Nanobody variants against the phosphocarrier protein HPr

The target is the bacterial phosphocarrier protein HPr: MIERELTVTNQLGLHARATARLVQLLSGYGCSATLAAKGREVNAKSIMGVMLLAAGRGTKVLLRVDGEDEQACADAVAALFERGFDENP

The starting binder is a nanobody, numbered sequentially along its chain: QVQLVESGGGMVQPGGSLRLSCAASGFISDDDEDSWVRRAPGKGPEWVSTIRESRGEIDYADSVKGRFTISRDNAKNTLYLQMNSLKPEDTALYYCAKVVLYGDDITVYWGQGTQVTVSS

Backbone model:
Amino acid sequence: MIERELTVTNQLGLHARATARLVQLLSGYGCSATLAAKGREVNAKSIMGVMLLAAGRGTKVLLRVDGEDEQACADAVAALFERGFDENP
Amino acid sequence: QVQLVESGGGMVQPGGSLRLSCAASGFISDDDEDSWVRRAPGKGPEWVSTIRESRGEIDYADSVKGRFTISRDNAKNTLYLQMNSLKPEDTALYYCAKVVLYGDDITVYWGQGTQVTVSS
């Protein structure tokens, strides 16, 4: 199990399109994945779950991944956050 | 387009059970995601459970794990939430939601909600 603190850096945050990109990325991995913010924890593979975190720009989220491919998964998610979900800042 | 209608809410005593239904009409995508979301008095919306039929994936919020079961009847286009061992803190307006992808865009369809009240 890996825990990693990530920061939302894109201007619109974890809105619908950014969330879809995160969930689509995670769908390629077998590990379980959760995101926690603002005292809530949701399945990171659920678009609705992630959108309800309401994680705007500057929000710190805790990623937890657990599974055979957890390291590759955590690295891929961290890279997506670092790229701002491939959106303009 | 997609329309969602919830039913099955009501009043129950603590420890009781209810089964919520959400009937969908309109087209269904292979990648559709179905969820239950609830809004308790004085609180914002809270994710409860999600099912992704195309991937056989189901998950629950920690607060309902072991007590609630999400399921789907594809022949009837109906989503269910079986709620057992209900507690007063489960009192909320329960919504079903369907996420549909149109190319790169996401559309979320919501039902009107069904009230669940758990009290002595």

All structures and effects on binding described here are computed rather than measured, and reflect how a structure prediction model judges the interface.

Round 1 tries R55Q in CDR2 and L101Y in CDR3 on the starting design, the first template, and the prediction is impaired binding. In the template, R55 rests against target S27 and hydrogen-bonds to its backbone, while L101 only grazes target Q24. The variant cannot be placed on HPr with confidence. The shorter glutamine may fall short of that backbone, but either replacement could be responsible, and neither is kept.

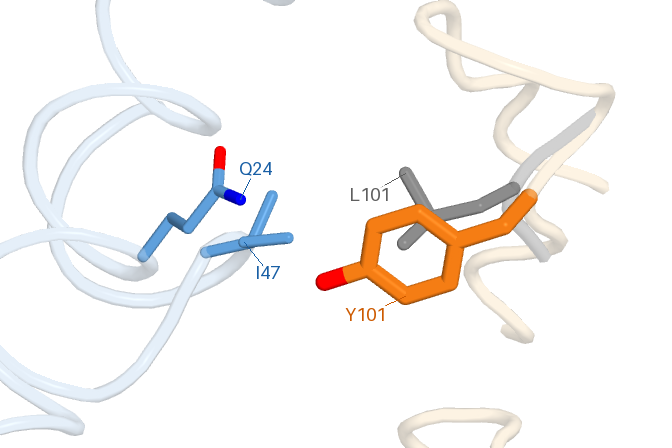
Binder L101Y beside target Q24 and I47, with the old side chain in gray, the new one in orange and target residues in blue. Each close-up shows one of several predicted models, with close polar atoms joined by dashes; the text goes by what most predictions agree on, which may be fewer bonds.

Round 2 pairs R55Q with V99L in CDR3, and the variant is predicted to bind more weakly than the template. V99 sits against target I47 and M48, where a longer leucine might crowd the fit, though there is no reliable pose to show it. R55Q is common to both rounds so far but is not tested alone. The template stays.

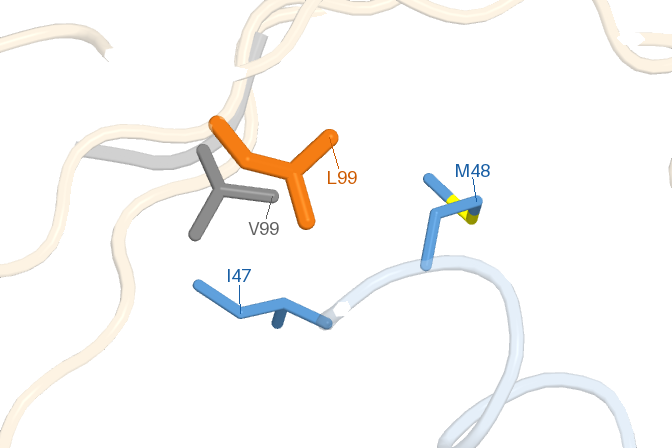
Binder V99L beside target I47 and M48.

In round 3, with R52S in CDR2 and V108I in CDR3 present, the binder's hold is expected to tighten. R52 only brushes target V23, S27 and K45, and serine makes no lasting contact. I108 lies against target M48 as valine does, with more nonpolar surface to offer. Elsewhere, binder R55 gains contact with target V23 and a hydrogen bond to the backbone of target K45, and binder E57 gains a hydrogen bond to target N43. The benefit could come from CDR2 settling differently, from a fuller fit at the methionine, or both. This variant becomes the template.

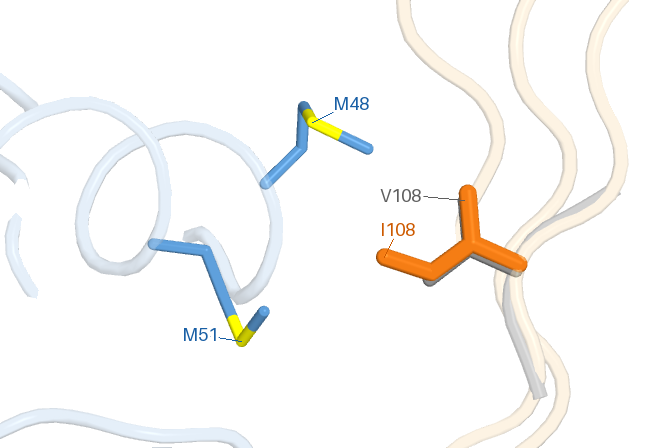
Binder V108I beside target M48 and M51.

Round 4 makes E33D in CDR1 and E57S in CDR2, which the modeling suggests loosen binding greatly. E33 lies against target S46 and I47, hydrogen-bonding to S46 and to the backbone of target I47 and M48. E57 hydrogen-bonds to target N43 and leans on target K45. The variant has no dependable pose. Aspartate keeps the charge but is one carbon shorter, so lost reach is a plausible cause, as it is for serine at 57. Both are dropped.

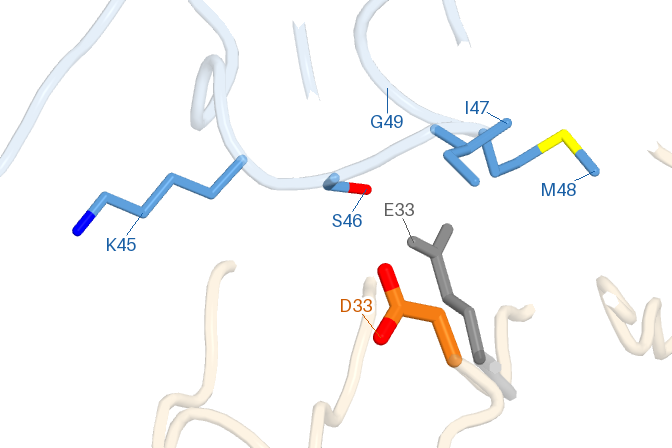
Binder E33D beside the target stretch from K45 to G49.

Should I106T be made in CDR3, as in round 5, recognition of HPr is predicted to deteriorate sharply. I106 nestles against target A16, A20 and I47, a nonpolar patch on the helices. With threonine, the model no longer settles on a binding mode. Since this replacement comes alone, the loss belongs to it, probably because a smaller side chain bearing a hydroxyl covers that patch poorly. I106 stays.

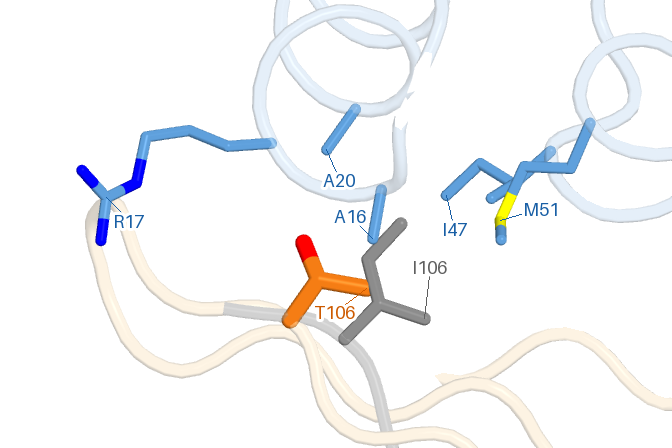
Binder I106T beside target A16, R17, A20, I47 and M51.

For round 6, E57D with V99L, the computed binding outlook is strongly negative. In the template, E57 reaches target N43 and K45, and V99 touches target I47. The variant's placement is too uncertain to read new contacts. Shortening the acid may break its hydrogen bond, and leucine may fit badly at 99, but the effects cannot be separated. Neither is carried forward.

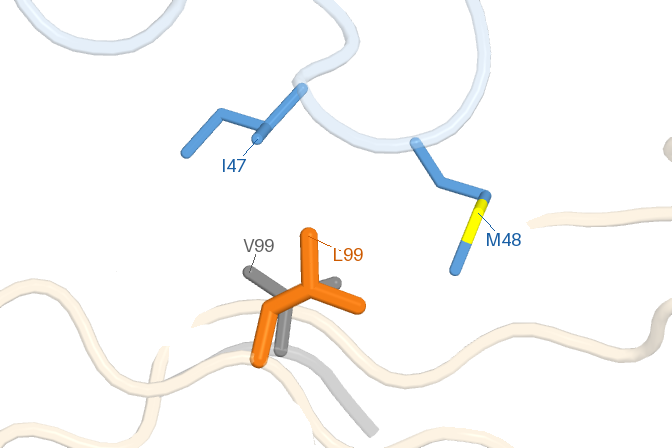
Binder V99L near target I47 and M48.

Round 7 tests E57L alone, and the prediction is an improvement. Leucine gives up the hydrogen bond to target N43, keeps the contact with target K45 and adds one with target S46. This suggests that nonpolar contact along the target loop, where lysine offers a long hydrocarbon stem, is worth more here than the polar bond. E57L joins the template.

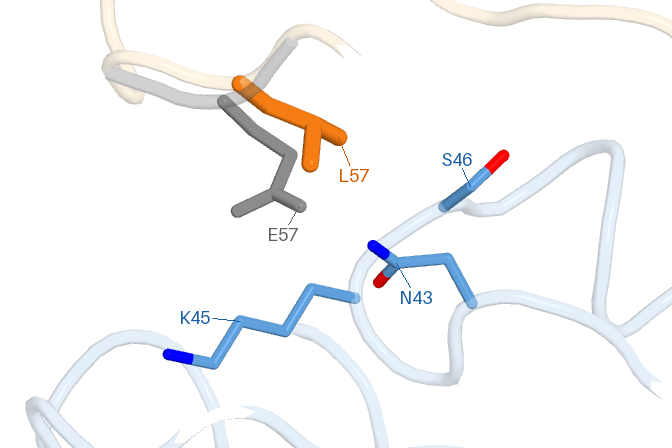
Binder E57L beside target N43, K45 and S46.

Round 8 combines T50I and L57V in CDR2, and this variant is modeled as binding more weakly than the template. I50 still touches target S46 but lacks the hydroxyl through which threonine hydrogen-bonds to it. V57 keeps target K45 and loses S46. Binder L101 gains contact with target A20, while framework W47 comes away from target V42 and M48. Both replacements take something from target S46, which may explain the decline, and both are discarded.

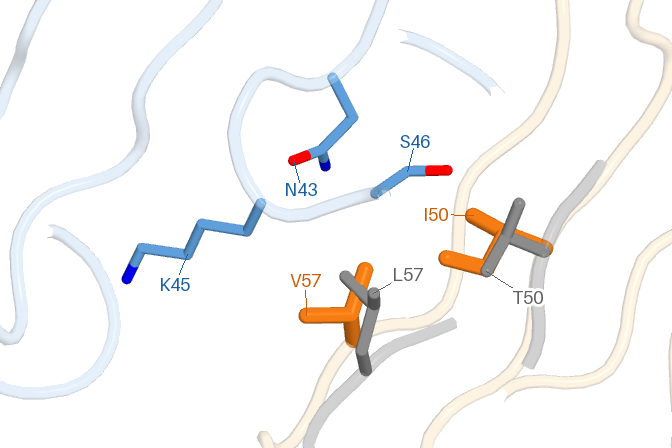
Binder L57V and T50I beside target N43, K45 and S46.

In round 9, with L101Y and I106L present, the binder's hold is expected to stay about the same. Both positions keep contact with target I47, but 101 loses target Q24 and 106 loses target A20. At target M48, binder A97 comes into contact as binder V37 leaves. Binder G103 also loses its backbone hydrogen bond to target Q24, and binder D104 stops leaning on target R17. The contacts do not explain why these losses cost so little. The template is unchanged.

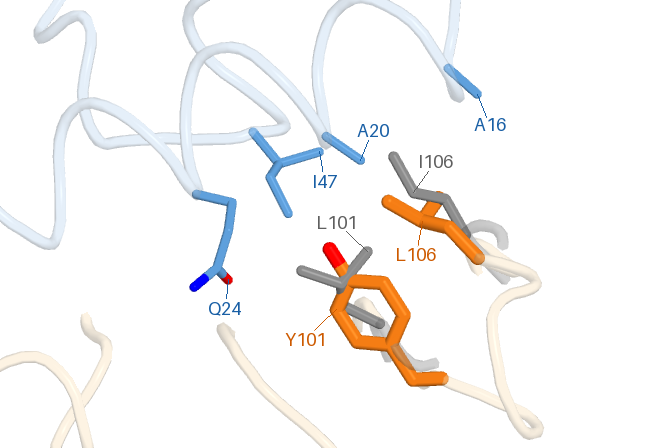
Binder I106L and L101Y beside target A16, A20, Q24 and I47.

Round 10 introduces L57P in CDR2 and G103D in CDR3, and the modeled complex suggests looser binding. Proline gives up leucine's contacts with target K45 and S46 and only skims target N43. The backbone hydrogen bond from G103 to target Q24 gives way to a glancing contact, and binder D104 no longer rests on target R17. Adding proline and removing glycine both restrict the backbone, so either loop may be distorted. Neither replacement is kept.

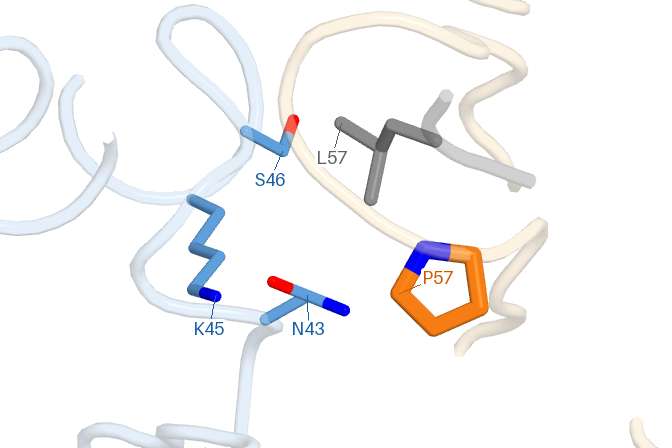
Binder L57P beside target N43, K45 and S46.

Should A97I and I106L be made together in CDR3, as in round 11, predicted recognition deteriorates severely. A97 hardly reaches target M48, whereas isoleucine presses against it. L106 keeps target A16 and A20 but loses target I47. Framework V37 and W47 both lose target M48, and W47 also loses target V42. I106L is tolerated alongside L101Y in round 9, so suspicion falls on bulk at 97 displacing the methionine's other partners, although A97I is not isolated. The template stands.

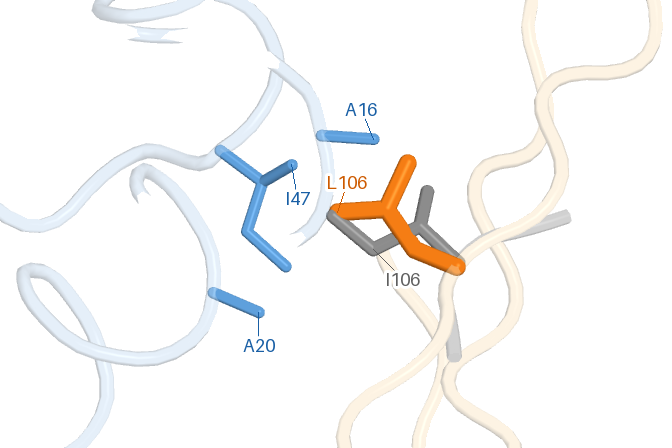
Binder I106L beside target A16, A20 and I47.

For round 12, E33R with S35Y in CDR1, the predicted outlook is very poor. E33 accepts hydrogen bonds from the backbone of target I47 and M48 at the start of a helix, a setting that generally suits an acid and disfavors arginine. The small S35 lies against target M48, where tyrosine may not fit. Without a trustworthy pose, both explanations remain inferences, and the pair is dropped.

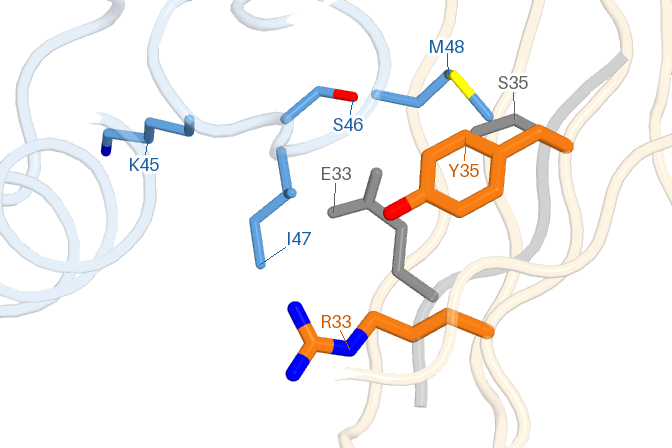
Binder E33R and S35Y beside target K45, S46, I47 and M48.

Round 13 applies D34L in CDR1 and S52R in CDR2, and the computed result is an improvement. Neither position holds a steady contact with HPr before or after, so the contacts do not explain it. An effect on the nanobody's own packing or loop shape is possible. Both replacements enter the template, returning position 52 to its starting arginine.

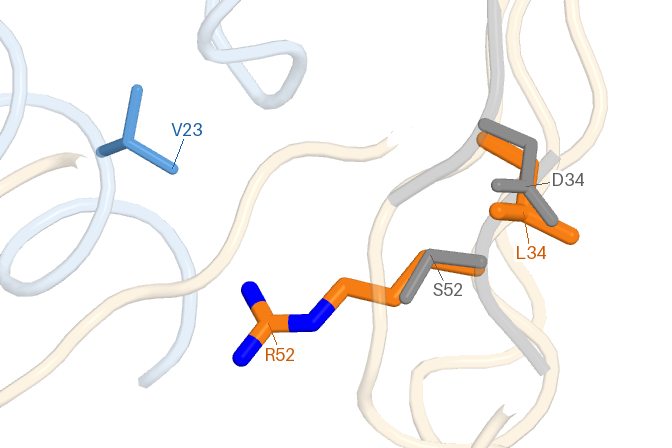
Binder S52R and D34L, shown with target V23.

Round 14 pairs D59N in CDR2 with I108W, and the variant is predicted to bind far more weakly than the template. D59 touches and hydrogen-bonds to target N43, and I108 sits against target M48. No convincing complex emerges for the variant. Asparagine removes the charge and swaps an acceptor for a donor, while tryptophan may overfill the space beside the methionine. Either could account for the loss, and neither is retained.

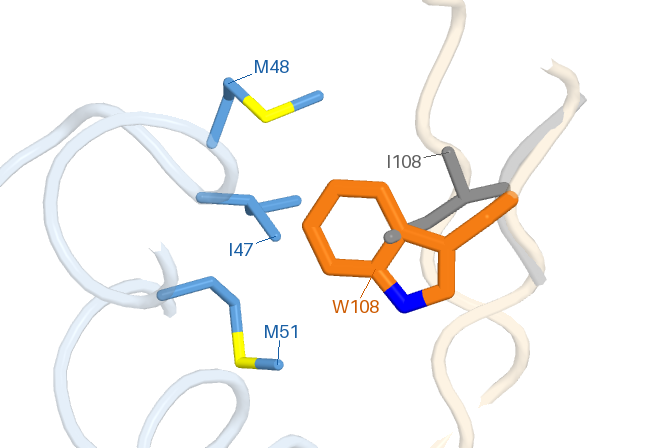
Binder I108W beside target I47, M48 and M51.

In round 15, with S35W and the CDR3 replacement D104G present, the hold is expected to loosen greatly. W35 still touches target M48, but the binder shifts: framework V37 loses target M48 and L52, and framework P45 also loses L52. Glycine trades the contacts of D104 with target R17 and R21, including a salt bridge to R21, for a backbone hydrogen bond to target Q24. Binder R52 gains hydrogen bonds to target S27 and the backbone of target K45, but binder R55 ends up near that lysine's like charge. Crowding and lost charge pairing may both contribute. The template stays.

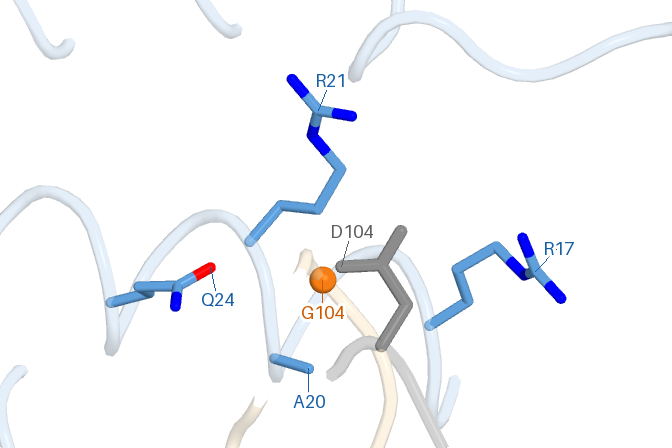
Binder D104G beside target R17, A20, R21 and Q24.

Round 16 makes S35V and I106Y, and the modeled complex points to looser binding. V35 keeps the contact with target M48. Y106 retains target A16 and I47 and reaches target T19 and M51, but leaves target A20. Binder I108 also gains target M51, while binder D104 slips off target R17. The ring may fit less snugly despite its wider reach, though valine could share the blame. Both are set aside.

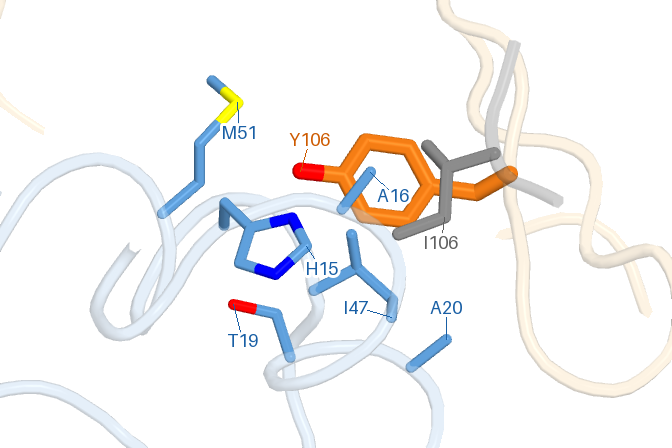
Binder I106Y beside target H15, A16, T19, A20, I47 and M51.

Should D59Q and A97L be made, as in round 17, recognition is predicted to deteriorate steeply. The variant cannot be positioned reliably. The longer, neutral glutamine may miss the hydrogen bond that D59 makes to target N43, and leucine may crowd target M48, which A97 scarcely meets. Both readings agree with rounds 11 and 14, but neither is tested alone. The template is retained.

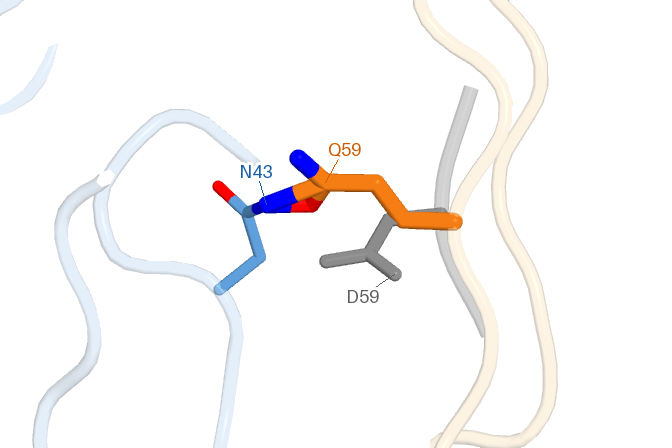
Binder D59Q beside target N43.

The best design is the round 13 variant, which differs from the start by D34L, E57L and V108I. It has a confidently modeled interface and is predicted to bind far better than the starting design.

Its sequence is: QVQLVESGGGMVQPGGSLRLSCAASGFISDDDELSWVRRAPGKGPEWVSTIRESRGLIDYADSVKGRFTISRDNAKNTLYLQMNSLKPEDTALYYCAKVVLYGDDITIYWGQGTQVTVSS

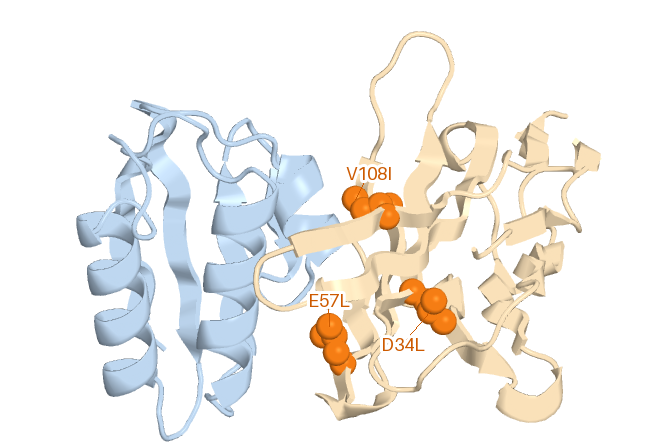
The whole final complex, with HPr in pale blue, the nanobody in pale orange and the side chains that differ from the start as orange spheres.

Against HPr, the predictions favor a close, largely nonpolar fit around target I47, M48 and L52. Binder S35, V37, W47, I108 and W110 surround the methionine, binder V37 and P45 cover target L52, and binder V99, L101 and I106 meet target I47, so the framework shares the interface with the loops. The clearest preferences, each from a lone replacement, are isoleucine over threonine at 106, facing target A16 and A20, and leucine over glutamate at 57, facing target K45.

Around that core, the favored designs keep polar groups of suitable length and charge: binder E33 at target S46 and the adjoining backbone, the T50 hydroxyl at the same serine, D59 at target N43, the G103 backbone at target Q24, and the acids D104 and D105 opposite target R21 and R17. With the caution that the evidence comes from paired replacements, the predictions argue against enlarging binder positions 35, 97 and 99, placing tryptophan at 108, using short side chains or proline at 57, and shortening, neutralizing or reversing the acids that hydrogen-bond to the target from positions 33 and 59.